The target is bacterial mannose-6-phosphate isomerase.

Target sequence: MDRVEREARPWGGFEVLHEEAGFKVKRIEITPGERISLQLHRHRSEHWFVVLGEGLAITGNQETSVSPGASLDIGRNVKHRIENTGQCPLVFIEVQFGEVLDEGDLVRLEDDYGRAT

Starting antibody Fv: VH: EVQLVESGGGLVQPGGSLRLSCAASGFTETKYTDNWVRQAPGKGLEWVSWISRSGINSYYADSVKGRFTISRDNAKNSLSLQMNSLRDEDTAVYYCARSIYSSLSFGMSVWGQGTTVTVSS VL: DIQMTQSPSSVSASVGDRVTITCRASQGINNFLAWYQQKPGKAPKFLIYAASNLQSGVPSRFSGSGSGTDFTLTISSLQPEDFATYYCLQGYGQTSTFGGGTKVEIK

All structures and outcomes described here are computed predictions, not experimental measurements.

## Round 1: H:Trp50His

H:Trp50His puts a smaller, more polar ring in CDR-H2 (H: and L: mark the antibody's heavy and light chains, target residues have no prefix, and each chain is numbered sequentially). The tryptophan rests against Pro32, Gly33 and Gln87.

The mutation is predicted to weaken binding greatly, so the starting design remains the baseline. No reliable binding pose emerges, perhaps because histidine cannot span the target loops that the broad indole covers.

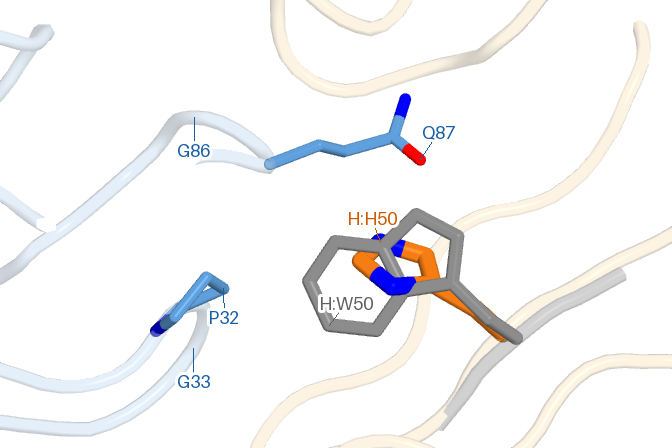
H:Trp50His near Pro32, Gly33 and Gln87, with the old side chain in gray, the new one in orange and target residues in blue. Here and below, any dashes link polar atoms that lie close in one sampled model; only those that persist from model to model count as bonds in the text.

## Round 2: H:Asn57Arg

H:Asn57Arg replaces a CDR-H2 asparagine that lies against Gly33 and hydrogen bonds to its backbone and to Glu83.

This design is predicted to bind more tightly and becomes the baseline. Arginine still touches Gly33 and now forms a salt bridge with Glu83, while H:Leu104 gains contact with Leu52. Giving the glutamate a positively charged partner is the likely benefit.

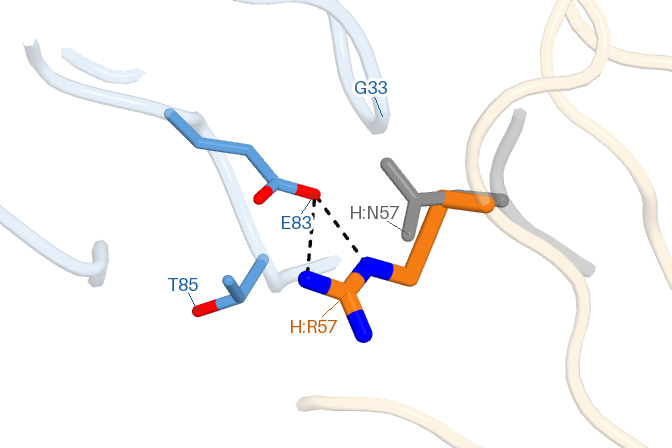
H:Asn57Arg with target residues Gly33, Glu83 and Thr85.

## Round 3: H:Lys31His and L:Gly91Ala

H:Lys31His changes a CDR-H1 residue that touches Gly12. L:Gly91Ala adds a methyl group in CDR-L3, where glycine only grazes Gln87.

The pair is predicted to strengthen binding, and both mutations join H:Asn57Arg in the baseline. Histidine hydrogen bonds to the backbones of Arg9 and Gly12 and sits against Gly12 and Thr31, while alanine meets Gln87. H:Phe106 gains contact with Cys88 and Pro89, although H:Thr33 loosens from Pro32 and H:Ser52 loses a hydrogen bond to Gly33. Either mutation, or both, could supply the gain.

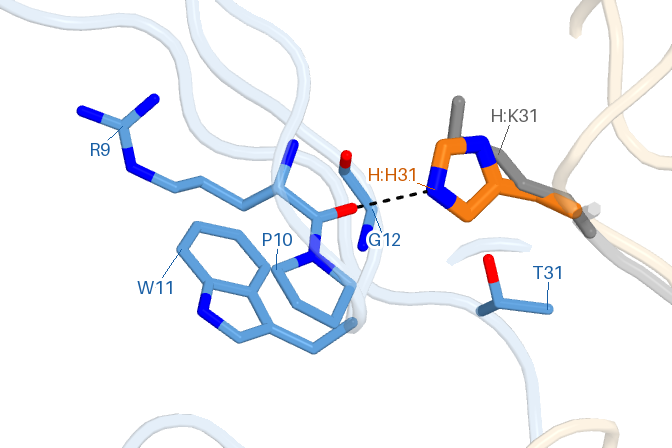
H:Lys31His with target residues Arg9, Gly12 and Thr31.

## Round 4: H:Trp50Ile and H:Arg53Ile

H:Trp50Ile and H:Arg53Ile both fall in CDR-H2. In the baseline, the tryptophan covers Pro32 and Gln87, and the arginine's backbone hydrogen bonds to Glu34.

The combination is expected to hurt badly and is dropped. H:Ile53 keeps the backbone bond and leans on Glu34, but H:Ile50 hardly reaches Gln87, and H:Tyr101 loses its hydrogen bond to that residue's backbone. The missing indole is a plausible cause, given round 1, though position 53 may contribute.

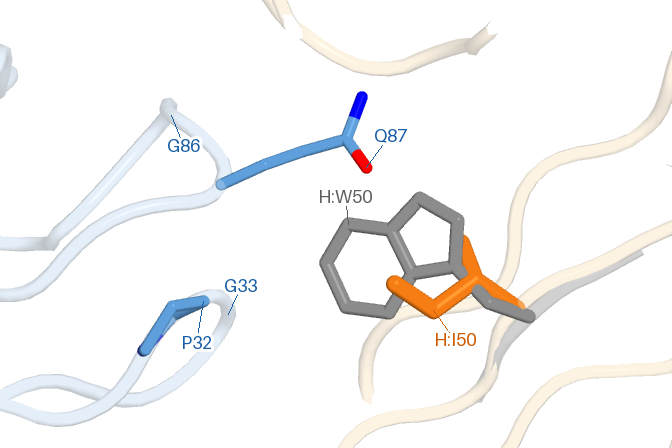
H:Trp50Ile with target residues Pro32, Gly33 and Gln87.

## Round 5: H:Ser52Tyr

H:Ser52Tyr places a large aromatic group where a small CDR-H2 serine sits against Gly33.

The variant is predicted to bind far more weakly, and serine stays. Tyrosine touches Gly33 and hydrogen bonds to the Asn84 backbone, but the pose shifts. H:Arg53 gains a salt bridge with Glu34, while H:His31 loses its hold on Arg9 and Gly12. The ring probably fits only by displacing the antibody, at a cost the new contacts do not repay.

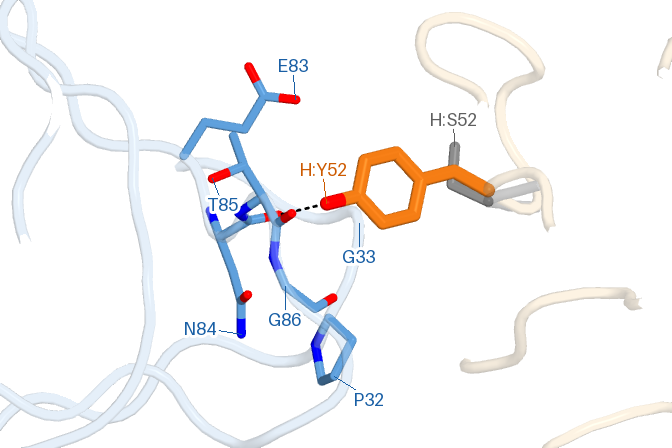
H:Ser52Tyr near target residues Gly33 and Asn84, with the old binder laid onto the new pose.

## Round 6: H:Leu104Gly

H:Leu104Gly removes a CDR-H3 side chain that contacts Leu52 and Pro89.

The mutation is predicted to be tolerated, with little change, and the baseline keeps leucine. Glycine makes no lasting contact with the target, which suggests that the leucine's hydrophobic contacts contribute little.

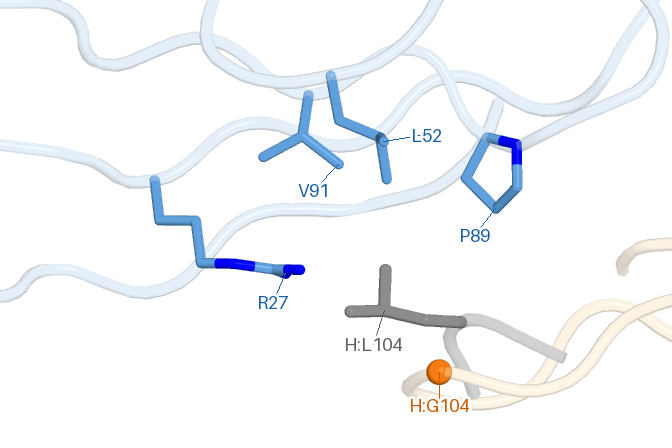
H:Leu104Gly with target residues Arg27, Leu52, Pro89 and Val91.

## Round 7: H:Ser52Asp

H:Ser52Asp gives a negative charge to the position where serine touches Gly33.

This is predicted to be very damaging and is not kept. Aspartate contacts Gly33 and Glu34, bringing its carboxylate close to the glutamate's. Repulsion is a likely cause, and together with round 5 it suggests a preference for a small, neutral residue.

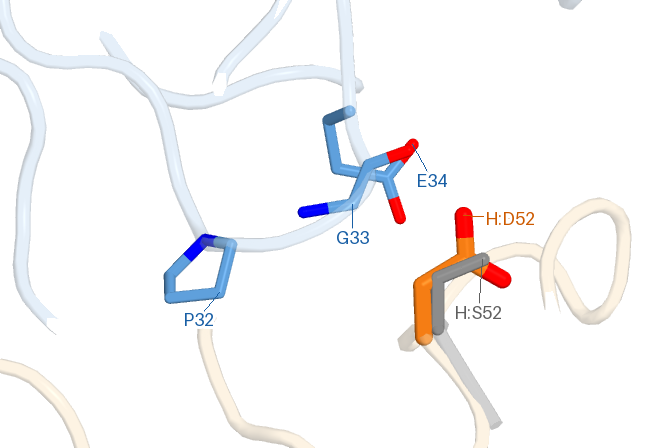
H:Ser52Asp with target residues Pro32, Gly33 and Glu34.

## Round 8: H:Trp50Asn and H:Ile56Asn

H:Trp50Asn and H:Ile56Asn introduce amides into CDR-H2, replacing the indole on Pro32 and Gln87 and the isoleucine against Asp112.

Together they are predicted to weaken binding sharply, so the baseline stands. H:Asn50 hydrogen bonds to Gln87 and H:Asn56 to Asp112, while L:Ala91 loses contact with Gln87. Interface hydrogen bonds largely replace bonds to water, so these may not make up for the lost packing.

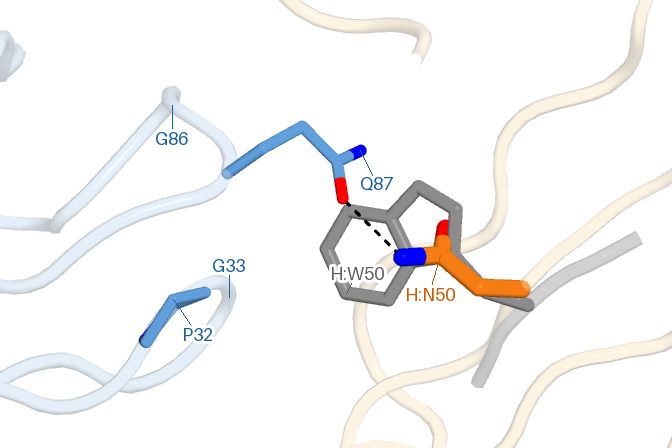
H:Trp50Asn with target residues Pro32, Gly33 and Gln87.

## Round 9: H:Tyr101Ala

H:Tyr101Ala trims a CDR-H3 tyrosine that lies across Thr31, Pro32 and Pro89 and hydrogen bonds to the Gln87 backbone.

The mutation is expected to hurt and is set aside. Alanine only brushes Thr31 and Pro32. A methyl group is presumably too short to connect the target loops as the ring and its hydroxyl do.

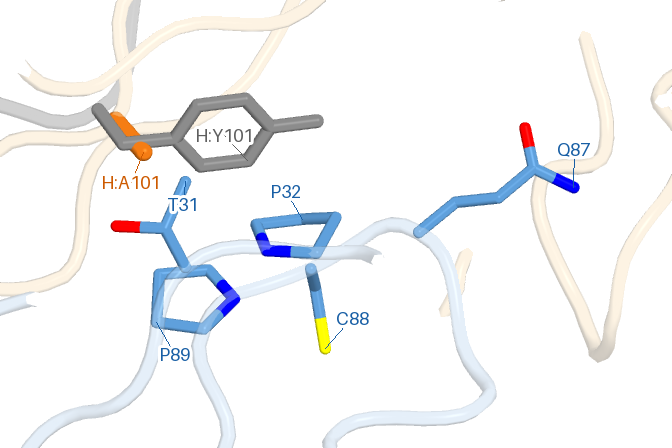
H:Tyr101Ala with target residues Thr31, Pro32, Gln87 and Pro89.

## Round 10: H:Tyr59Ile

H:Tyr59Ile alters a CDR-H2 tyrosine that hydrogen bonds to the Thr85 backbone in the starting design but has no consistent target contact in the baseline.

The design is predicted to bind more weakly, and tyrosine is retained. Isoleucine also has no stable contact. Other contacts rearrange, with H:Arg57 meeting Thr85 and L:Ala91 leaving Gln87, but they do not clearly explain the result.

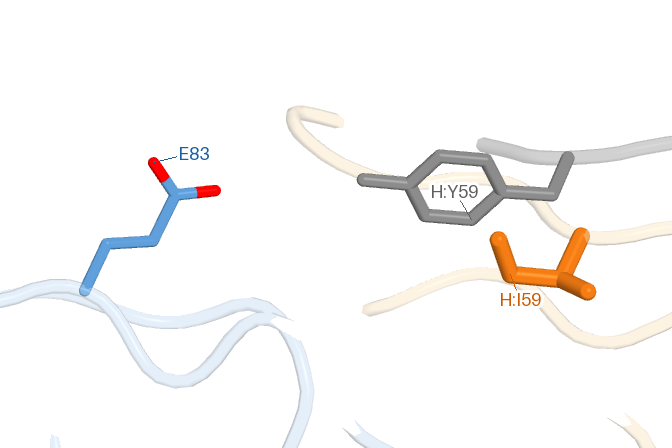
H:Tyr59Ile with target residue Glu83.

## Round 11: H:Thr33Leu and H:Phe106Tyr

H:Thr33Leu enlarges a CDR-H1 residue that skims Pro32. H:Phe106Tyr adds a hydroxyl to the CDR-H3 ring resting on Cys88 and Pro89.

The pair is predicted to be highly damaging, and neither is carried forward. Tyrosine keeps the ring's contacts, while leucine finds no steady partner. Despite new light-chain contacts, H:His31 comes away from Arg9 and Gly12, as in round 5. That loss may matter, but it cannot be assigned to either mutation.

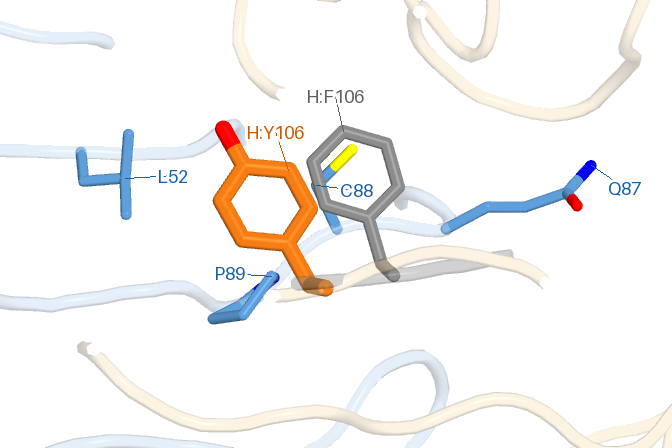
H:Phe106Tyr with target residues Leu52, Cys88 and Pro89.

## Round 12: H:Ile56Leu and H:Leu104Tyr

H:Ile56Leu reshapes the side chain against Asp112, and H:Leu104Tyr replaces the one on Leu52 and Pro89.

Predicted binding is essentially unchanged, and the baseline stays. H:Leu56 now touches Arg35, and H:Tyr104 touches Arg27. Both positions seem able to trade partners, which for position 104 agrees with round 6, although opposing effects could cancel.

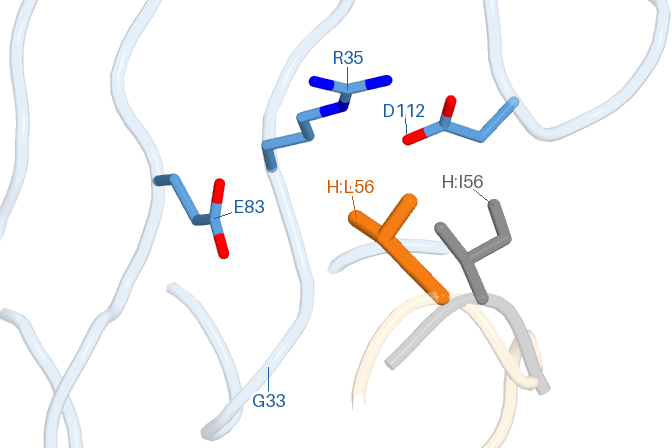
H:Ile56Leu with target residues Arg35 and Asp112.

## Round 13: L:Gly93Thr and L:Thr95Gln

L:Gly93Thr and L:Thr95Gln enlarge CDR-L3 residues whose backbones hydrogen bond to Gln87.

These mutations are predicted to weaken binding and are discarded. L:Thr93 keeps its bond, but L:Gln95 makes only glancing contact with Gln87, and L:Gln94 gains a bond to the Thr85 backbone. Either new side chain may alter the loop's shape, and with it the fit of its backbone around Gln87.

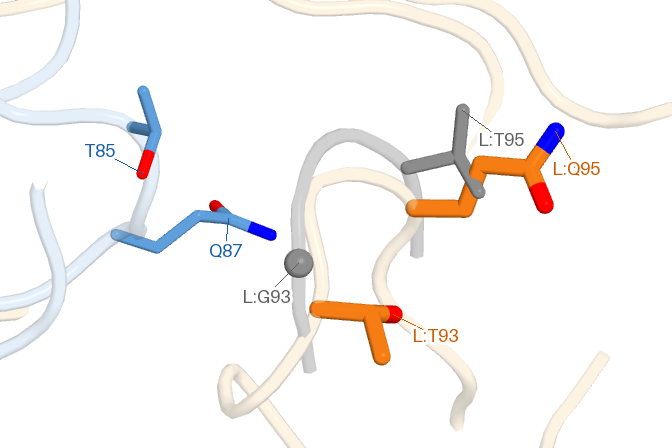
L:Gly93Thr and L:Thr95Gln with target residues Thr85 and Gln87.

## Round 14: H:Trp50Met and H:Arg57Leu

H:Trp50Met swaps the indole on Pro32 and Gln87 for a flexible chain. H:Arg57Leu removes the arginine that touches Gly33 and pairs with Glu83, close to the like-charged Arg35.

Much weaker binding is predicted, leaving the baseline in place. Methionine reaches Gln87 but not Pro32. Leucine contacts Gly33 and Thr85 but cannot form a salt bridge, and H:Ser54 loses a hydrogen bond to Glu34. Rounds 1 and 2 suggest that both mutations could contribute.

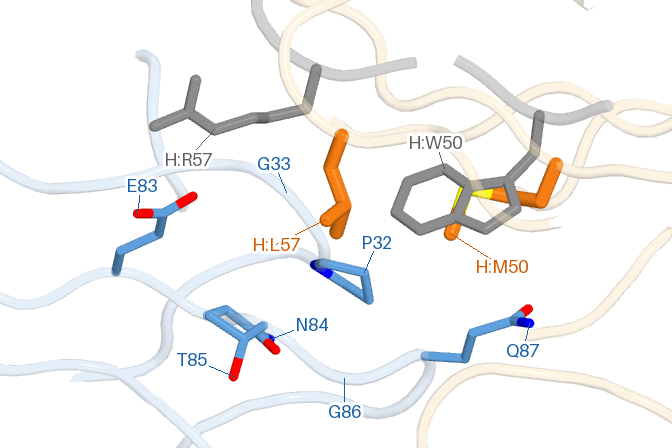
H:Arg57Leu and H:Trp50Met with target residues Pro32, Gly33, Glu83, Thr85 and Gln87.

## Round 15: H:Tyr101Arg

H:Tyr101Arg puts a long, charged side chain in place of the tyrosine that covers Thr31, Pro32 and Pro89 and bonds to the Gln87 backbone.

The mutation is predicted to be damaging and is not adopted. Arginine keeps these contacts except for Pro89, while H:His31 loses Thr31 and H:Phe106 loses Cys88. Alanine also gives up Pro89, so a ring that meets both prolines may be what matters.

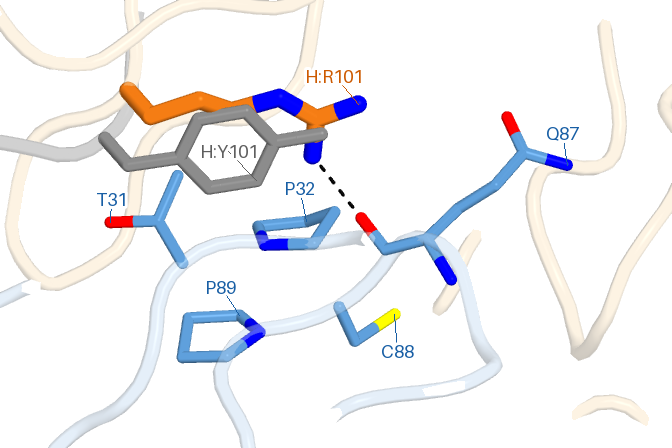
H:Tyr101Arg with target residues Thr31, Pro32, Gln87 and Pro89.

## What the target wants

The best design is the baseline from round 3, carrying H:Lys31His, H:Asn57Arg and L:Gly91Ala. It is predicted to bind far more tightly than the starting design, with moderate confidence in the modelled interface.

Final sequence: VH: EVQLVESGGGLVQPGGSLRLSCAASGFTETHYTDNWVRQAPGKGLEWVSWISRSGIRSYYADSVKGRFTISRDNAKNSLSLQMNSLRDEDTAVYYCARSIYSSLSFGMSVWGQGTTVTVSS VL: DIQMTQSPSSVSASVGDRVTITCRASQGINNFLAWYQQKPGKAPKFLIYAASNLQSGVPSRFSGSGSGTDFTLTISSLQPEDFATYYCLQAYGQTSTFGGGTKVEIK

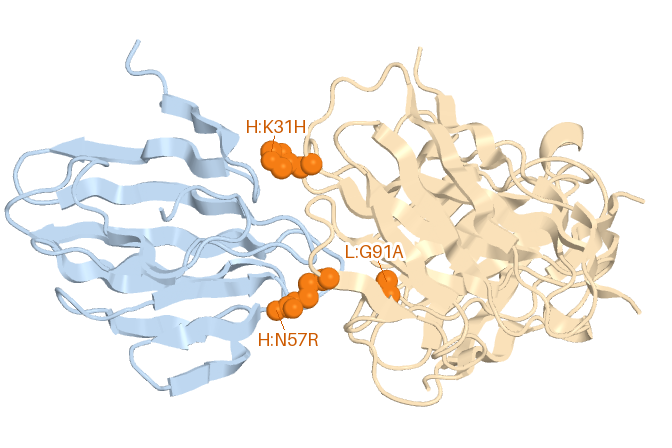
The whole final complex, with the target in pale blue, the binder in pale orange and side chains that differ from the start as orange spheres.

The predictions favor aromatic rings that bridge the target's Thr31–Glu34 and Thr85–Pro89 loops, namely H:Trp50 and H:Tyr101. They also favor a positive charge facing Glu83, as H:Arg57 provides, and a small, neutral residue such as H:Ser52 against Gly33. H:His31, which bonds to the target backbone, and L:Ala91, whose methyl meets Gln87, are favored as a pair.

H:Leu104 appears free to vary, and H:Ile56 may accept a similar hydrophobic residue. The predictions argue against bulk or negative charge in place of H:Ser52, against losing either bridging ring, and against exchanging H:Tyr59 for isoleucine. They also disfavor jointly enlarging L:Gly93 and L:Thr95, whose backbones hold Gln87, and changes that draw H:His31 away from Arg9 and Gly12, even when new contacts appear elsewhere.